# A nanobody against spore protein YabP

The nanobody covers a surface of YabP made of strands and the loops beside them, where exposed hydrophobic side chains lie among acidic ones. The increases, decreases and unchanged results on this page are computed rather than measured, as are the structures.

Target sequence: MAEGTKKDTRHKLTLEDRERMSITGVLDVLSFDEESIIAETEKGMLILRGNNIHVGKLNLDEGEVSIDGAIDSIEYSENGITKTKNSFLNRIFK

Starting nanobody: QVQLQESGGGLVQPGGSLRLSCAASGTIVSLNVMGWYRQAPGKERELVASINPKGETLYAESVEGRFTISRDNVKNTLYLQMNSLKPEDTAMYYCRDASNQSWGQGTQVTVSS

At the start, the binder's CDR2 lies over target F32, while its Y37 and R96 meet target D28. Swaps are always in the binder, and each round is compared with the baseline, the best design so far. Numbering is sequential along each chain and follows no antibody scheme.

Round 1. T57->M and L58->Q, both in CDR2, sharply decrease predicted affinity. In the baseline, T57 only grazes target F32, whereas binder L58 rests against target V29, F32, V55 and L58. The variant cannot be placed reliably on the target. A polar amide on that hydrophobic patch is the likelier cause, though the swaps are not separated, and neither is kept.

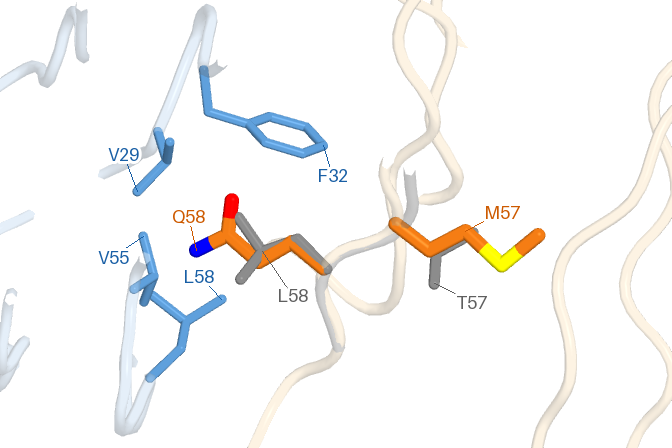
L58->Q and T57->M are laid onto the earlier pose near target V29, F32, V55 and L58, with old side chains gray, new ones orange and target residues blue. These views use one predicted model apiece and draw its polar contacts as dashes; some don't hold up in repeat predictions, and the text doesn't count them.

Round 2. With K54->R and E56->Q in CDR2, the design outperforms the baseline in silico. K54 has no lasting contact, but R54 forms a salt bridge with target E34. Glutamine at 56 replaces a negative charge near that same glutamate with a hydrogen bond. Both changes suit an acidic loop, and they enter the baseline together.

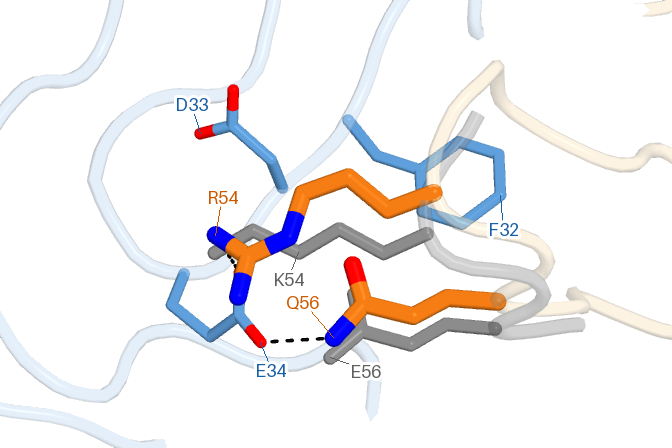
E56->Q and K54->R are shown beside target F32, D33 and E34.

Round 3. V33->F in CDR1 brings a large decrease in predicted affinity. The valine sits against target S31, and with phenylalanine the model finds no dependable binding arrangement. The ring is probably too large for this space, so V33 stays.

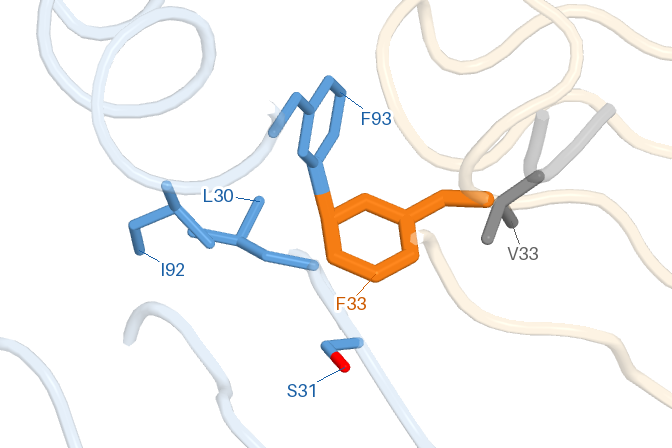
V33->F is shown with target L30, S31, I92 and F93.

Round 4. V33->I in CDR1 and Q101->G in CDR3 underperform in silico and are dropped. Isoleucine still touches target S31, but glycine gives up the glutamine's contacts with target N86 and L89. Binder S99 also loses touch with target F93. The thinner CDR3 contact may matter, but this round cannot divide the cost between the swaps.

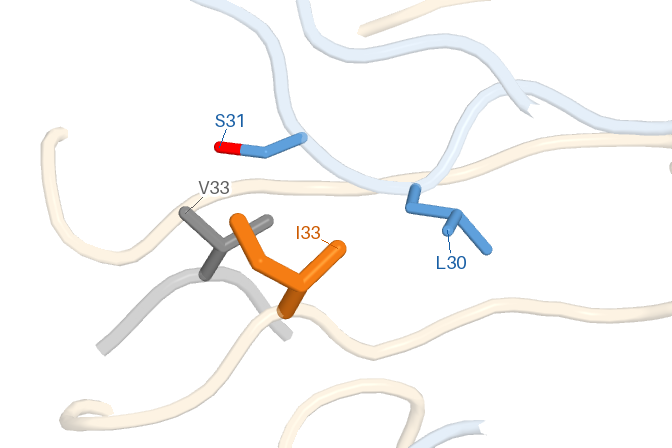
V33->I is shown next to target L30 and S31.

Round 5. Predicted affinity decreases steeply with S50->P in CDR2. The serine lies against target F32, and the proline variant has no reliable pose. Proline removes a backbone NH and restricts the chain, which may distort the strand that supports this contact. S50 is retained.

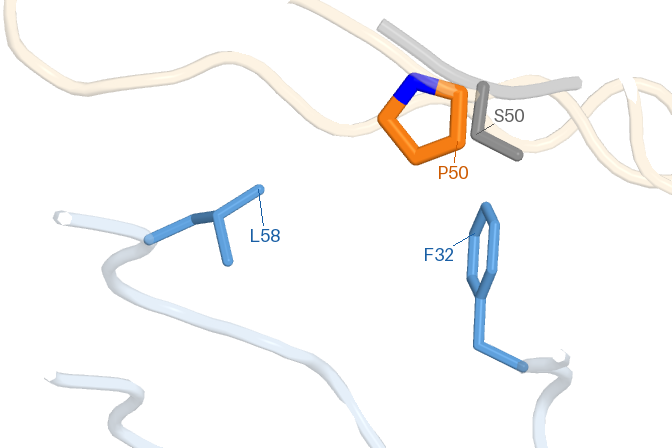
S50->P is shown near target F32 and L58.

Round 6. V29->I in CDR1, P53->D in CDR2 and A98->N in CDR3 increase predicted affinity, and all are carried forward. Binder positions 29 and 53 have no stable target contact before or after. A98 only brushes target L30, L89 and F93, whereas N98 hydrogen-bonds to the backbone of target L30. That bond is a plausible source of the gain, but it is not tested alone.

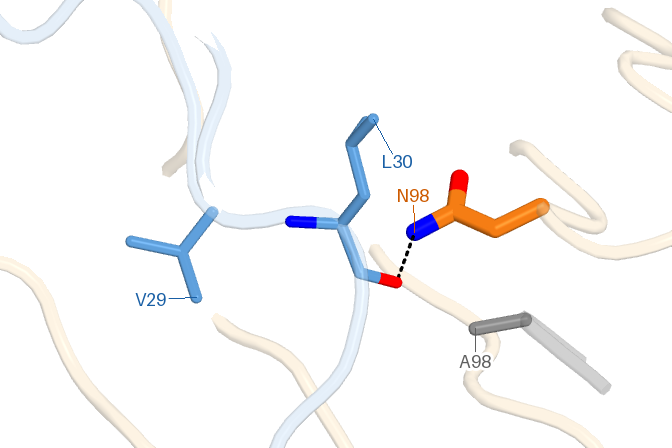
A98->N is shown beside target V29 and L30.

Round 7. S99->D in CDR3 outperforms the baseline in silico. The serine has no persistent contact in the current model, while aspartate forms a salt bridge with K85, on a helix of the target. As the only swap, D99 earns the credit, probably through this charge pairing, and it joins the baseline.

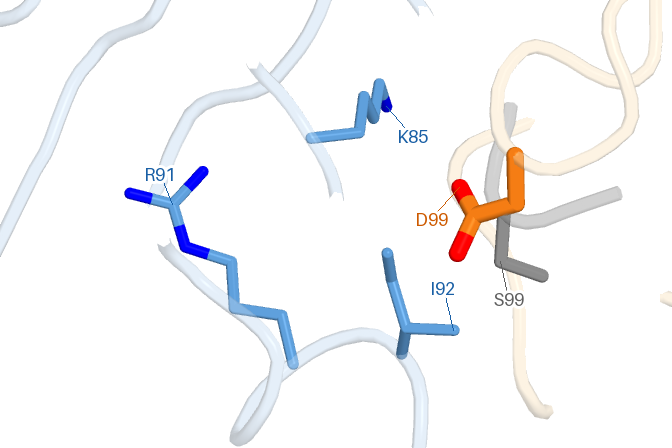
S99->D is shown with target K85, R91 and I92.

Round 8. D53->Y and Q56->E in CDR2, with D99->E in CDR3, decrease predicted affinity. D53, which now rests on target K94, gives way to a tyrosine that hydrogen-bonds to target D33. E56 brings back the negative charge near target E34, and E99 lies on target F88 and L89 instead of pairing with K85. Binder K43, R54 and Q101 also lose contacts with target D61, D33 and I81, respectively. The poorer charge matching seems to outweigh the new bond, and the baseline stands.

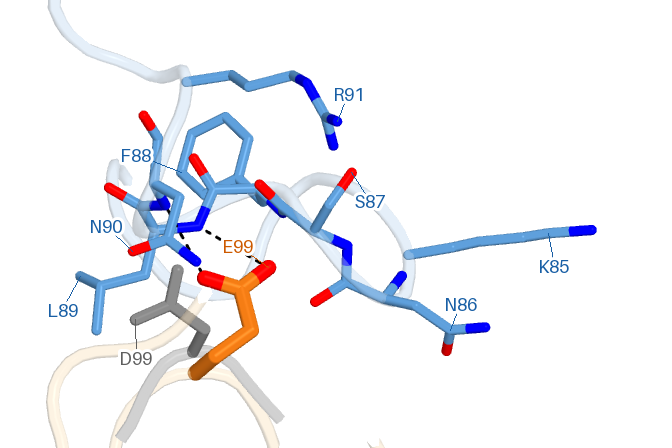
D99->E is shown along the target stretch from K85 to R91.

Round 9. N52->M in CDR2 and Q101->Y in CDR3 underperform by a wide margin in silico. N52 lies against target F32 and hydrogen-bonds to its backbone, while Q101 now touches target I81 and hydrogen-bonds to T82. The variant's placement is uncertain. Methionine cannot stand in for the amide's bond and tyrosine is much bulkier than glutamine, so either could be responsible. Neither is adopted.

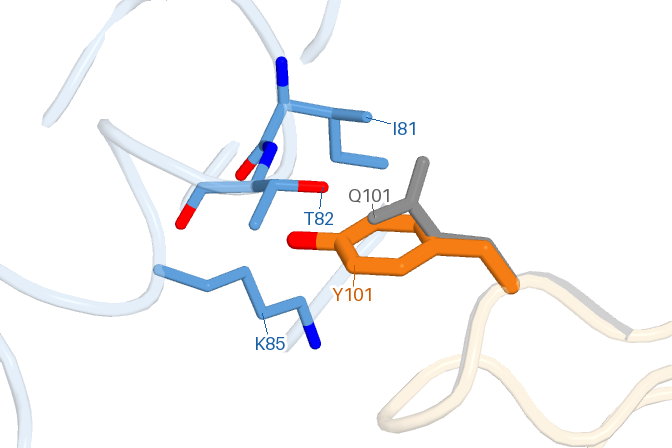
Q101->Y is laid onto the earlier pose near target I81, T82 and K85.

Round 10. V33->I, this time alone, decreases predicted affinity. Both side chains touch target S31, so the contacts do not explain the difference. Taken with round 3, the result suggests that this CDR1 position has little room beyond a valine, and V33 remains.

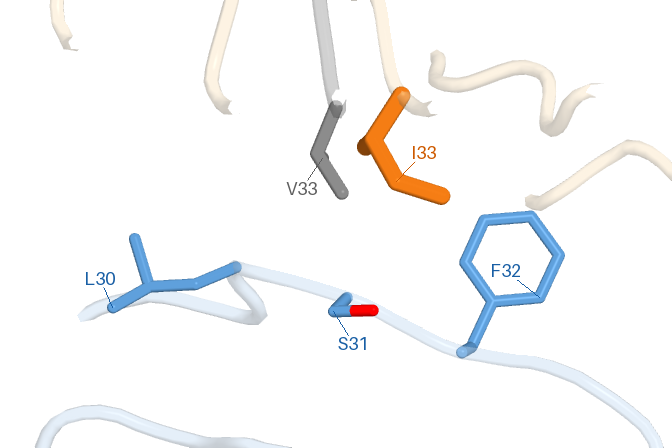
V33->I is shown with target L30, S31 and F32.

Round 11. A large decrease in predicted affinity follows S50->K in CDR2. Lysine keeps the contact with target F32 and reaches target V29, and binder L47 picks up target L60. However, the binder loses its V33 contact with target S31, its R54 contact with target D33 and its R96 salt bridge to target D28. A long, charged side chain on this hydrophobic patch probably disturbs the surrounding fit. The serine stays.

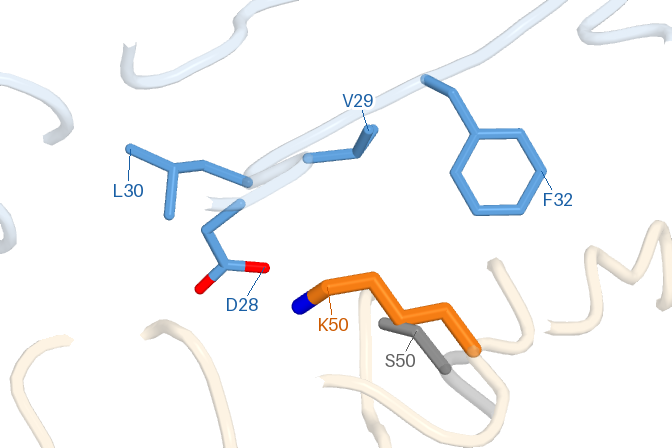
S50->K is shown among target D28, V29, L30 and F32.

Round 12. R54->K in CDR2, with N98->K and Q101->G in CDR3, underperforms in silico. In the baseline, R54 lies on target D33 and pairs with target E35, whereas K54 merely grazes D33. K98 touches target L30 and moves the backbone hydrogen bond from there to target V29. Glycine loses the contacts with target I81 and T82. The losses at 54 and 101 could each contribute, and the whole set is discarded.

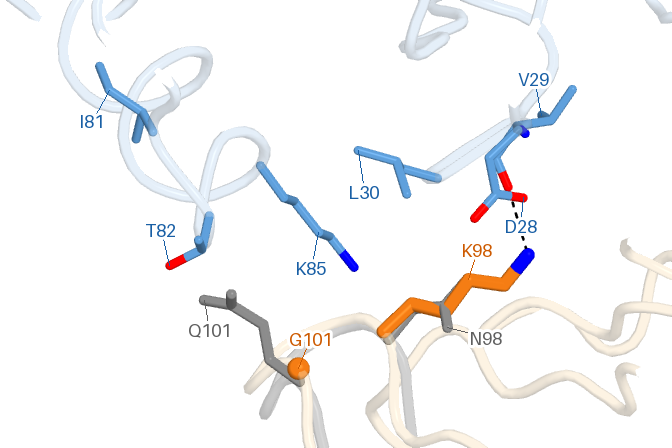
N98->K and Q101->G are shown with target D28, V29, L30, I81, T82 and K85.

Round 13. Predicted affinity decreases greatly with I51->V, L58->G and Y59->L in CDR2. I51 and Y59 make only faint contact with target F32 and L58, respectively, and the variant yields no trustworthy pose. Glycine removes the binder leucine that covers the hydrophobic patch, making it the main suspect, as position 58 is in round 1. None of the swaps is kept.

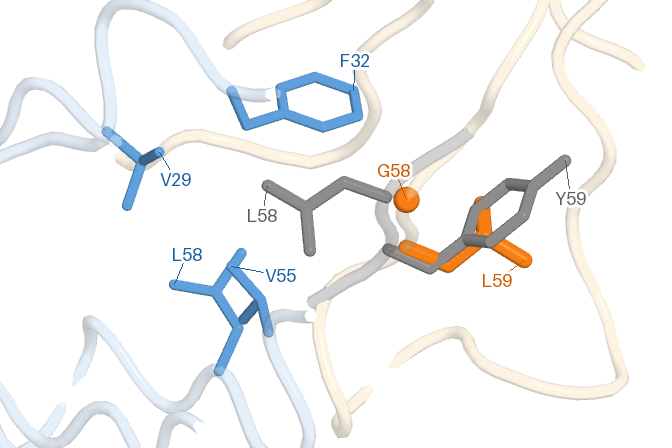
L58->G and Y59->L are laid onto the earlier pose near target V29, F32, V55 and L58.

Round 14. The CDR2 swaps Q56->M and L58->V underperform in silico and are set aside. Methionine lies more fully against target F32, D33 and E34 than glutamine does. Valine keeps target F32, V55 and L58 but no longer reaches V29. The binder shifts, bringing its L47 onto target L58 while D99 and Q101 lose target K85 and I81. A shorter hydrophobic side chain may fill the patch only in part, though methionine could also drive the shift.

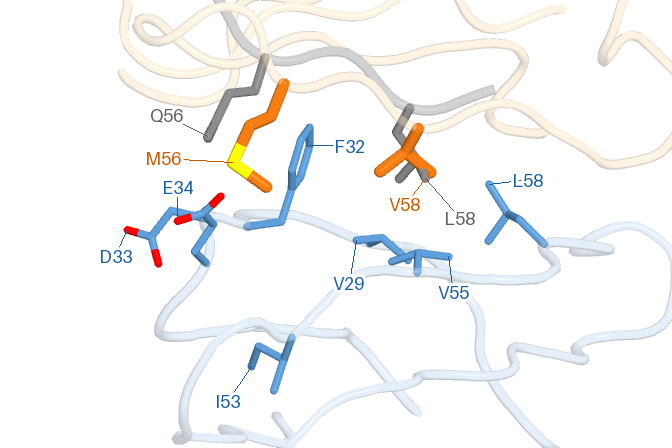
L58->V and Q56->M are shown with target V29, F32, D33, E34, I53, V55 and L58.

Round 15. R96->Y in CDR3 strongly decreases predicted affinity. The arginine forms a salt bridge with target D28, while the uncharged tyrosine only skims target K85. Binder R54 also loses target D33 and E35, and D99 loses K85. These wider losses suggest that the pairing with D28 helps position the whole binder, and R96 stays.

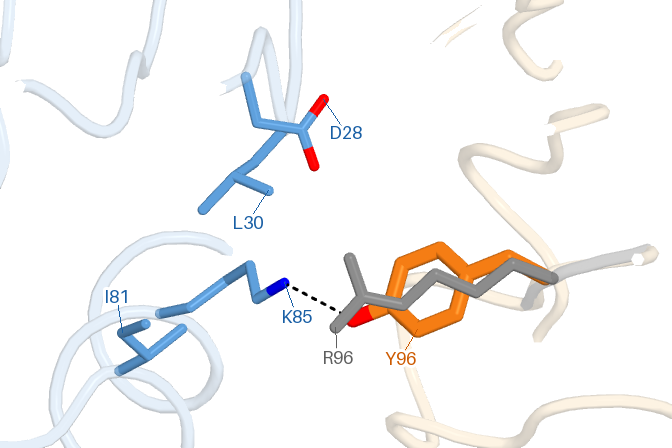
R96->Y is shown with target D28, L30, I81 and K85.

Round 16. With I51->F in CDR2 and N98->W in CDR3, the design heavily underperforms in silico. The baseline's I51 has slight contact with target F32, and N98 hydrogen-bonds to the backbone of target L30. The variant has no well-defined pose. Tryptophan may crowd the target strand, or phenylalanine may upset the binder's own packing, and neither is kept.

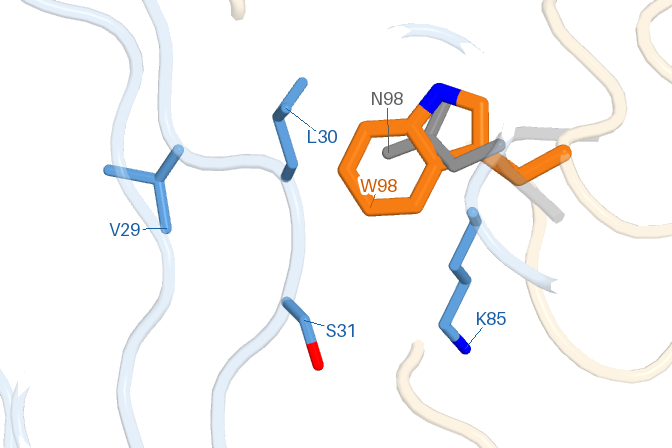
N98->W is shown beside target V29, L30, S31 and K85.

The best design overall is the baseline from round 7, carrying V29->I, P53->D, K54->R, E56->Q, A98->N and S99->D. It far outperforms the starting nanobody in silico, and its interface is modelled with confidence.

Final nanobody: QVQLQESGGGLVQPGGSLRLSCAASGTIISLNVMGWYRQAPGKERELVASINDRGQTLYAESVEGRFTISRDNVKNTLYLQMNSLKPEDTAMYYCRDNDNQSWGQGTQVTVSS

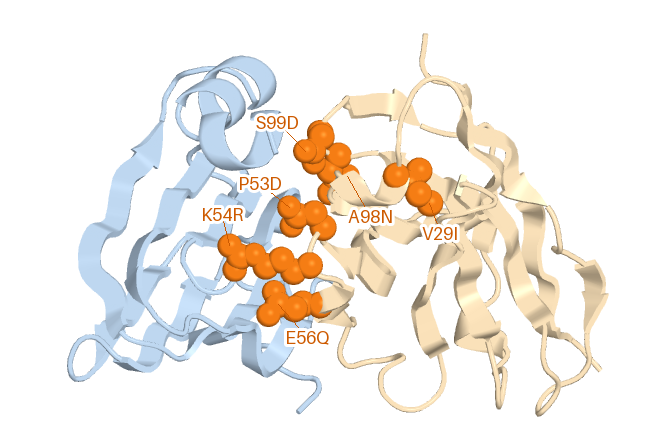
The final complex has the target in pale blue and the binder in pale orange, with side chains that differ from the start as orange spheres.

The predictions favor a binder that covers the target's hydrophobic patch of V29, F32, V55 and L58 with a leucine at position 58. They also favor compact side chains nearby, with serine at 50 against target F32 and valine at 33 against target S31. Asparagines at 52 and 98 bond to the target backbone at F32 and L30, and glutamine at 101 meets target I81 and T82. Support for 52, 58, 98 and 101 comes only from combined swaps.

Around that core, the predictions favor matched charges: arginine at 96 for target D28, aspartate at 99 for target K85 and, less directly tested, arginine at 54 with a neutral glutamine at 56 for the acidic loop at target E34 and E35. They argue against a larger side chain at 33, proline or lysine at 50 and loss of the positive charge at 96. More tentatively, they disfavor a polar or shorter residue at 58 and an acid at 56.